The target is a bulb-type lectin domain-containing protein from the fish group Percomorphaceae. Its binding site consists mostly of β-strands, which a 91-residue minibinder meets with two strands of its own.

Target sequence: MSNNKEWKAIFQEDGNFVIYGWKPVWASDTCGSDVVRLIMQADCNLVMYNQCGTPRWHTNSWQQGSHVCRLQLTDDGKMLVYKNSSEMWSSANSKGMK

Starting binder: DVLDLFLRPGYRIELFFDSNGDIEFIRYRLKSGDVIEIEFEYDRDGNISYARARRYRNGRPILEESLRERLAKSELSRIALRFFRRFLRNQ

Here is the predicted structure of the unmutated complex.
């Protein structure tokens, strides 16, 4: 059963990535950019790319090697990048890097 | 790559998460007004146990495909992208 709060993360046509509750609570601030792709990568970095494959935004959470990293949205509206049981990045204290 | 979302002009991609923080479904809102939803269920070990894609037009399913297979959670984006591309071509 999903939680009682309907948190959702939306990758918007304007290039922004936004966490919504009843109103927005966090954004990547990538609106107006040429981004077209959002990848939770095996190096544990969450990256937005344009059509040419140029990175435009990332969480700077990369790790050497290949891992199974997860993108999660918690019951309190935080987006997390996770490697195993270790938190690698949180929306609570970062907007990411351009 | 665990998740690979591809944004096209006129598209909107919505991610919905279950109480464990895992992706419950991905909803693509298309320029035409159609909706493609890709739903995932997980077993107690955290592996994908079921995936289902539907394309809706005017609120009614017009295409459906499902996969009942135990797959690593890391396969999620490959499965989602395959369904999305296939369902996008059918009109």
């Amino acid at each position: 059963m999903s939680n009682n709060k309907e948190w959702k993360a939306i990758f918007q046509e304007d290039g922004n990535f936004v966490i919504y509750g009843w109103k927005p609570v966090w954004a990547s601030d990538t609106c107006g950019s040429d981004v077209v792709r959002l990848i939770m990568q095996a190096d544990c970095n969450l990256v937005m790319y344009n059509q040419c494959g140029t990175p435009r935004w990332h969480t700077n959470s990369w790790q050497q090697g290949s891992h199974v990293c997860r993108l999660q949205l918690t019951d309190d509206g935080k987006m997390l990048v996770y490697k195993n049981s270790s938190e690698m990045w949180s929306s609570a204290n970062s907007k990411g890097m351009k | 790559d665990v998740l690979d979302l591809f944004l096209r002009p006129g598209y909107r991609i919505e991610l919905f998460f279950d109480s464990n923080g895992d992706i419950e479904f991905i909803r693509y809102r298309l320029k035409s007004g159609d909706v493609i939803e890709i739903e995932f269920e997980y077993d107690r070990d955290g592996n994908i146990s079921y995936a289902r894609a539907r394309r809706y037009r005017n609120g009614r399913p017009i295409l459906e495909e499902s996969l009942r297979e135990r797959l690593a959670k890391s396969e999620l984006s490959r499965i989602a992208l395959r369904f999305f591309r296939r369902f996008l071509r059918n009109q």

Every structure and outcome here comes from computation, and none from experiment. Each mutant carries one swap and is compared with the incumbent, the best design so far. Residues belong to the binder unless marked as the target's.

## Mutant 1: F17S

After the F17S swap, does predicted binding go down? Yes, it does. In the second strand, F17 rests against target Q72 and L73. With serine, the binder has no reliable placement, probably because so small a side chain cannot cover that patch.

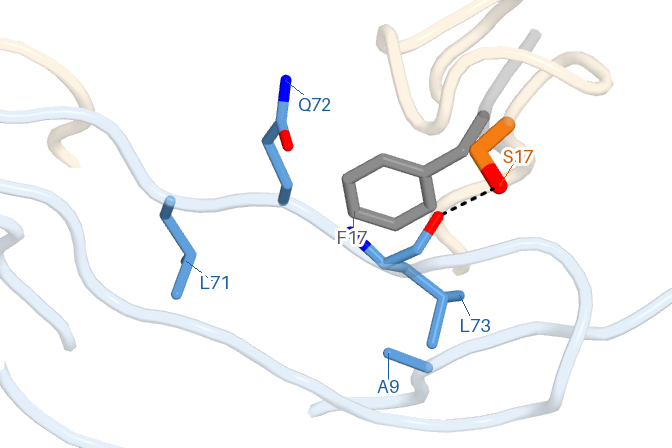
F17S is shown with the old side chain in gray, the new one in orange, and target A9, L71, Q72 and L73 in blue. Here and below, any dashes link polar atoms that lie close in one sampled model; the text counts only contacts that most of the models share.

## Mutant 2: F16D

What's the verdict on F16D? Favourable: predicted binding improves, and this mutant becomes the incumbent. F16, in the second strand, lies against target K8. Aspartate instead touches target M1 and hydrogen-bonds to its backbone, as do the backbones of L15 and F17. F17 also gains target L71, while L15 loses its packing with target A9. An acid plausibly suits the neighbourhood of a lysine better than a phenyl ring does.

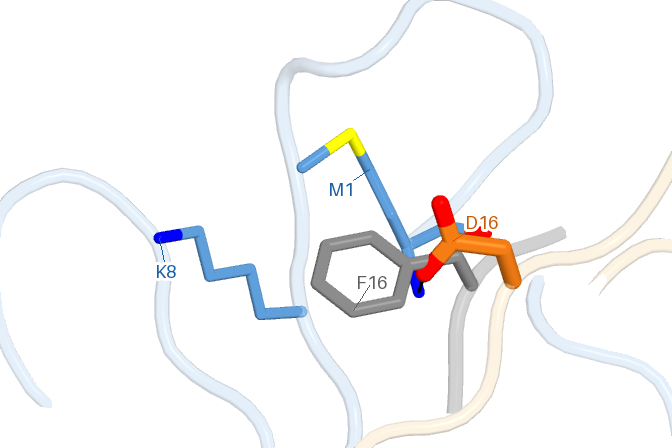
F16D is shown with target M1 and K8.

## Mutant 3: N20D

Could N20D boost binding? No, predicted binding stays level, and the incumbent stands. Either loop residue hydrogen-bonds to target R70 through its own backbone, which may be why the side chain matters little.

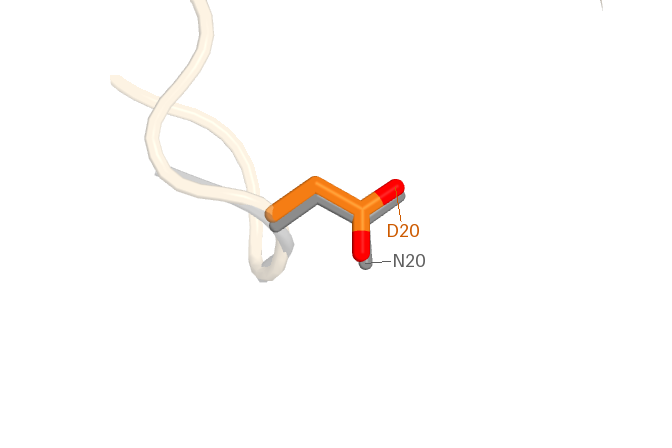
N20D is shown with no target residue near enough to draw.

## Mutant 4: F17Y

Does predicted binding fall after F17Y? Yes, it falls steeply. F17 nestles against target L71, Q72 and L73 and shares a backbone hydrogen bond with target M1. The tyrosine mutant cannot be placed with confidence, suggesting that the patch has no room or no partner for an added hydroxyl.

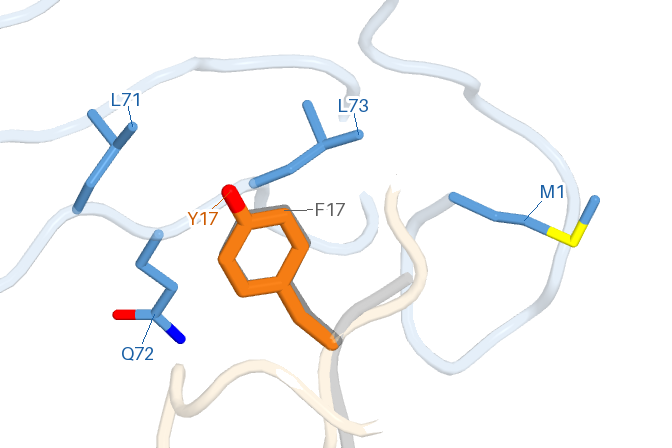
F17Y is laid onto the earlier design's pose, beside target M1, L71, Q72 and L73.

## Mutant 5: L7W

How does L7W fare? Unfavourably, with weaker predicted binding. The loop residue L7 touches target F11, Q12, E13 and V36, and its backbone bonds to the last of these. Tryptophan leaves the binding arrangement uncertain, perhaps because its bulk is hard to accommodate.

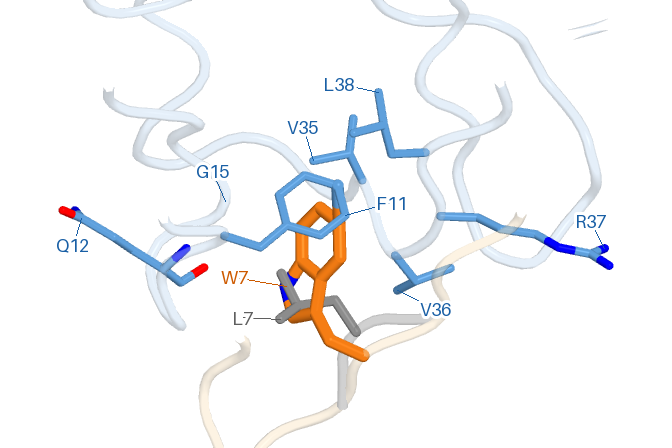
L7W is shown among target residues including F11, Q12 and V36.

## Mutant 6: K73L

Could K73L strengthen binding? Yes, it is predicted to, and the swap is carried forward. K73, in the first helix, has no lasting target contact in the incumbent, whereas leucine settles against target V68 and R70. Trading a positive charge near an arginine for a nonpolar surface probably helps. Elsewhere, L5 gains target F11, L15 regains target A9, and G21 forms a backbone bond with target L73, while L15 and D16 let go of target M1.

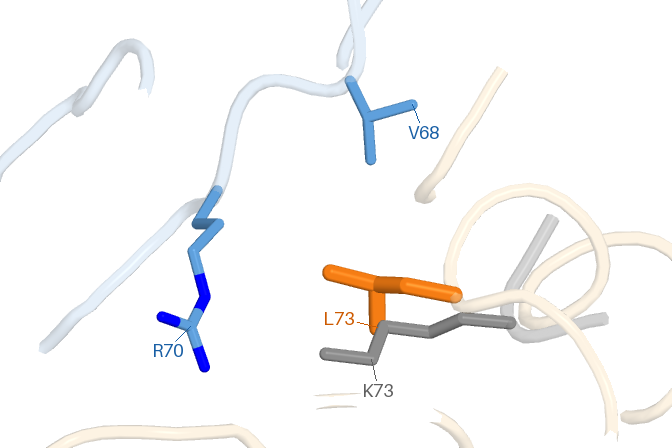
K73L is shown with target V68 and R70.

## Mutant 7: D4F

After D4F, does predicted binding go down? Yes, it weakens. In the first strand, D4 forms a salt bridge with target R37 and leans on target I39. Phenylalanine keeps only the latter contact, and L15 loses touch with target F17. The missing charge pair is the likely cost.

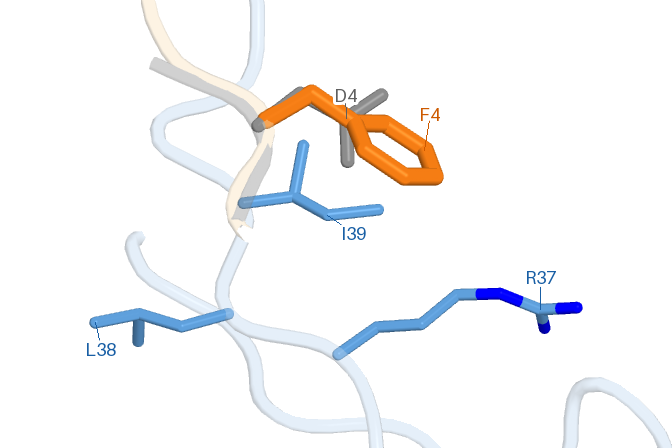
D4F is shown with target R37, L38 and I39.

## Mutant 8: L15E

What's the verdict on L15E? Very unfavourable, with far weaker predicted binding. L15, in the second strand, bonds to the backbone of target A9 and fits against target A9 and F17. Glutamate yields no dependable model of the complex, presumably because burying a charge among nonpolar groups is costly.

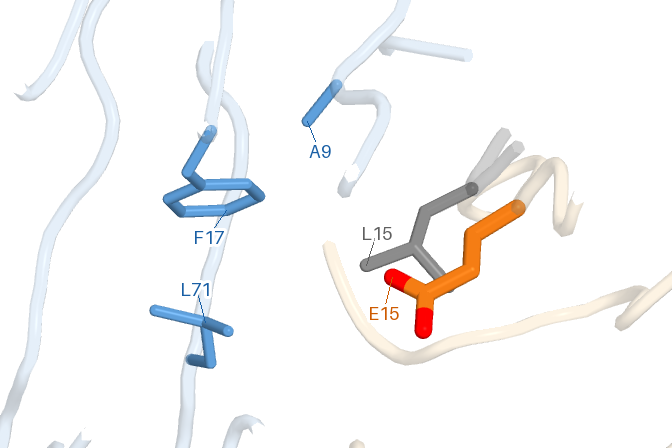
L15E is shown with target A9, F17 and L71.

## Mutant 9: I13R

Could I13R improve binding? No, it is predicted to reduce it greatly. Both residues keep the second strand's backbone bond to target F11, but only isoleucine also packs against that residue. L15 parts from target F17, K31 loses its salt bridge to target E13, and R29 moves away from target K8. A long, charged side chain seems a poor replacement for this hydrophobic contact.

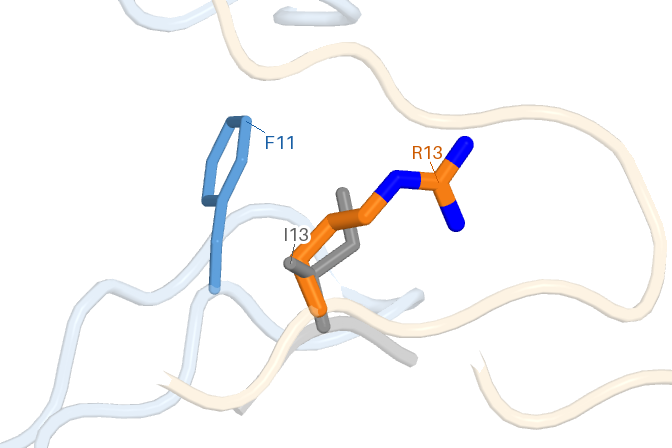
I13R is shown with target F11.

## Mutant 10: L7W

With K73L now in place, does L7W lower predicted binding? Yes, it does here too. Tryptophan keeps leucine's contacts with target F11 and V36, loses target Q12, and adds target V35 and R37. V2 and L3 also gain packing, but G10 and K31 lose their polar links to target E13, and R29 leaves target K8. The large ring may unsettle its surroundings by more than the new contacts repay.

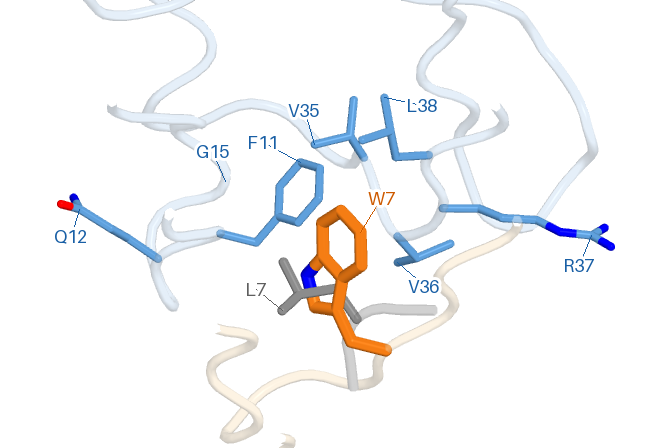
L7W is shown among target residues including F11, V35, V36 and R37.

## Mutant 11: L5K

How does L5K fare? Very unfavourably: predicted binding is far weaker. In the first strand, L5 pairs with the backbone of target L38 and tucks against target F11 and L38. Lysine would bring a charge to these oily side chains, which may explain why no convincing placement emerges.

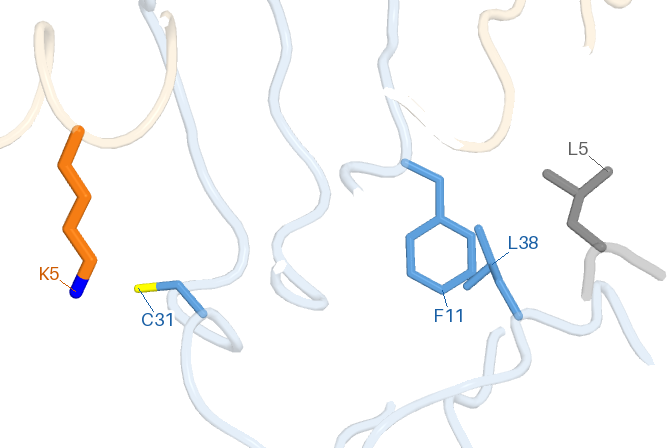
L5K is laid onto the earlier design's pose, beside target F11, C31 and L38.

## Mutant 12: S19E

Could S19E boost binding? No, it is expected to stay level, so serine remains. The loop residue S19 only grazes target M1 and S2. Glutamate makes a backbone bond with target N3, an interaction that does not use its acidic group.

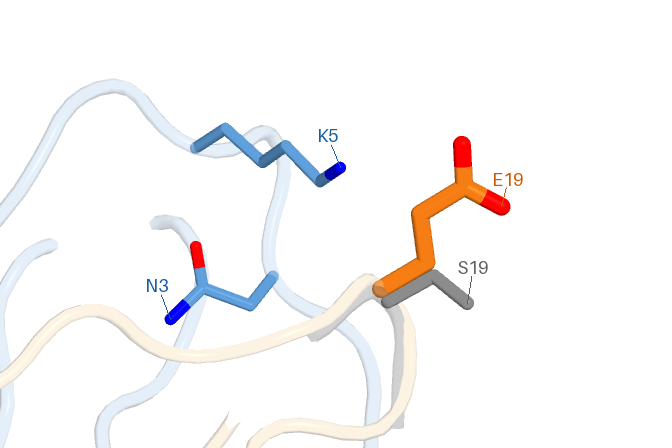
S19E is shown with target N3 and K5.

## Mutant 13: R29Q

Does predicted binding drop after R29Q? No, it stays level, and the incumbent holds. In the third strand, R29 sits near the similarly charged target K8, while glutamine has no stable partner. F6 gains target V36, but K31 loses its salt bridge to target E13, so gains and losses may cancel.

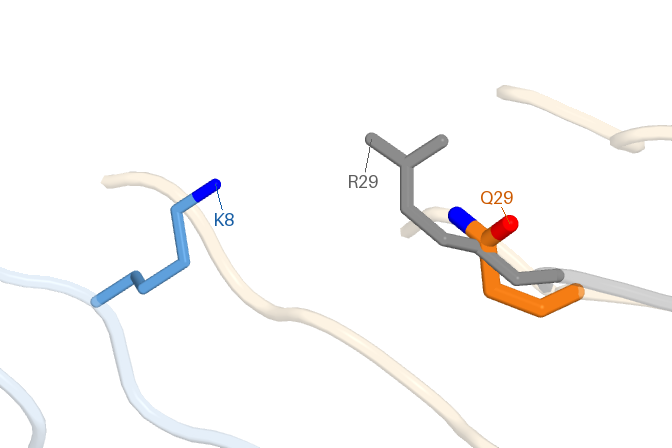
R29Q is shown with target K8.

## Mutant 14: Y11E

What's the verdict on Y11E? Favourable: predicted binding improves, making this the incumbent. Tyrosine in this loop merely brushes target E13, and glutamate touches target Q12 and E13 just as lightly. R12 now packs against both, and F6 against target V36. Meanwhile G10 and K31 lose their links to target E13, and R29 moves clear of target K8. The benefit may be indirect, and the contacts do not settle its cause.

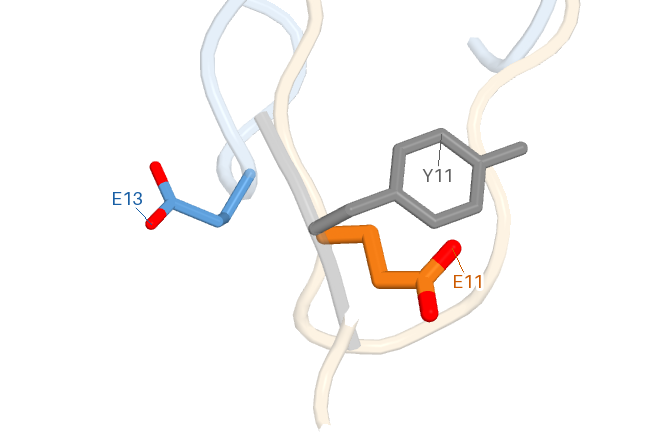
Y11E is shown with target E13.

## Mutant 15: F17L

Could F17L strengthen binding? No, predicted binding falls sharply. Leucine still meets target Q72 and L73, as phenylalanine does, though L5 loses target F11. These contacts hardly explain so large a drop, but together with the serine and tyrosine results it suggests a need for phenylalanine's particular size and shape.

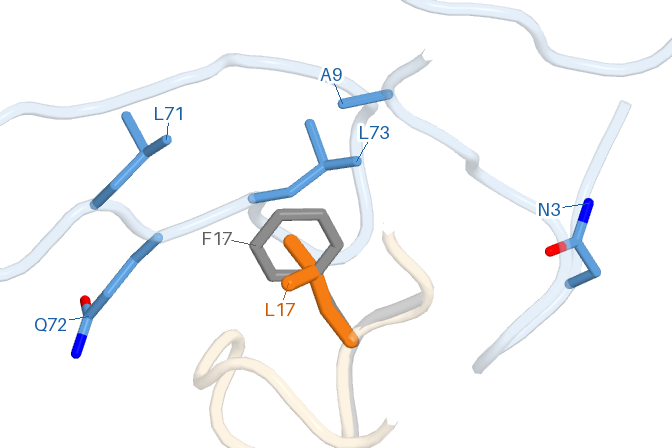
F17L is shown with target N3, A9, L71, Q72 and L73.

## Mutant 16: I23V

After I23V, does predicted binding go down? No, it stays level, and isoleucine is retained. Either loop residue only skims target L71, so one carbon fewer probably matters little. L3 gains packing with target M40 while L5 loses target F11.

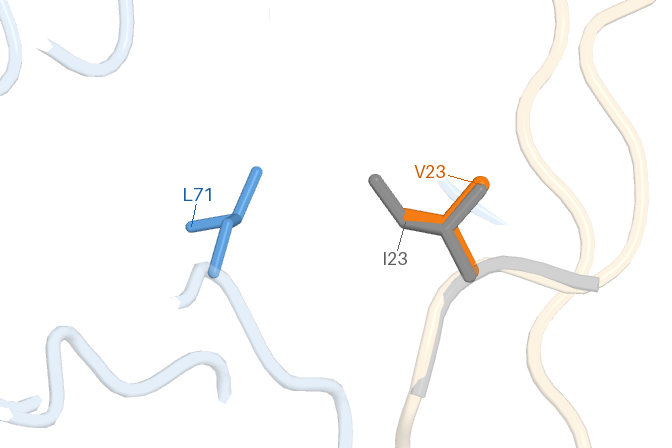
I23V is shown with target L71.

## Mutant 17: S74V

What's the verdict on S74V? Neutral: predicted binding is about the same, and the swap is not kept. In the first helix, serine and valine alike scarcely reach target V68, apparently too distant for extra nonpolar surface to help.

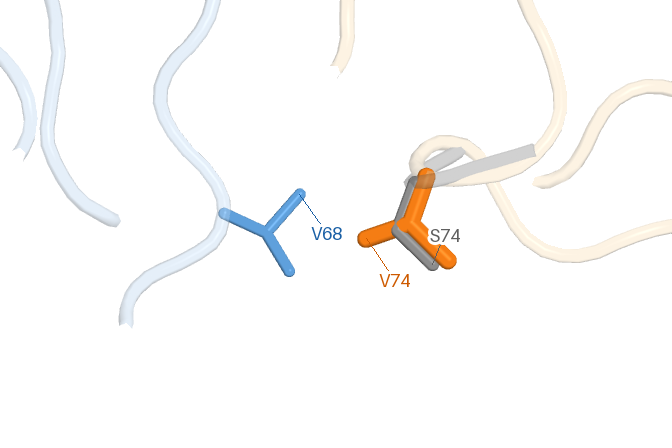
S74V is shown with target V68.

## The resulting design

The best design combines F16D, K73L and Y11E, and is predicted to bind far better than the starting binder.

Its sequence: DVLDLFLRPGERIELDFDSNGDIEFIRYRLKSGDVIEIEFEYDRDGNISYARARRYRNGRPILEESLRERLALSELSRIALRFFRRFLRNQ

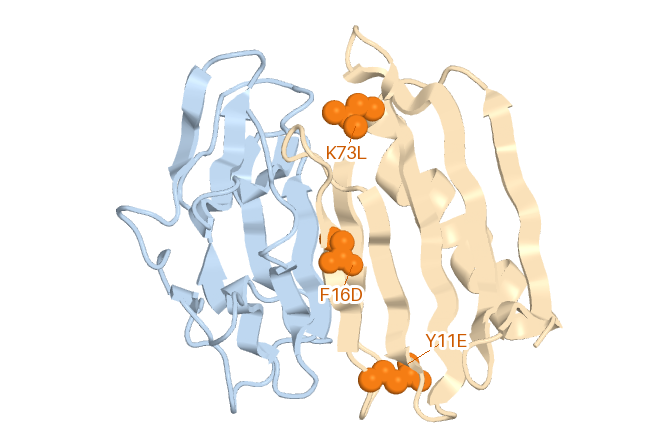
The whole final complex is shown with the target in pale blue, the binder in pale orange, and side chains that differ from the start as orange spheres.

## What this target wants

The predictions favour two binder strands that pair with the target's backbone, one along target V36 to M40 and the other along target A9 to F11. Hydrophobic side chains of the right size carry this interface: leucine at 5, 7 and 15, isoleucine at 13, and phenylalanine at 17.

Around that core, they favour aspartate at 4 and 16, which in the final model form salt bridges with target R37 and K8 respectively. They also prefer leucine at 73, against target V68 and R70, and glutamate at 11, for less certain reasons. The swaps tried at 19, 20, 23, 29 and 74 make little difference.

The predictions argue against putting charge at 5, 13 or 15, enlarging L7 to tryptophan, giving up the D4 salt bridge, or replacing binder F17, even with something as similar as tyrosine or leucine.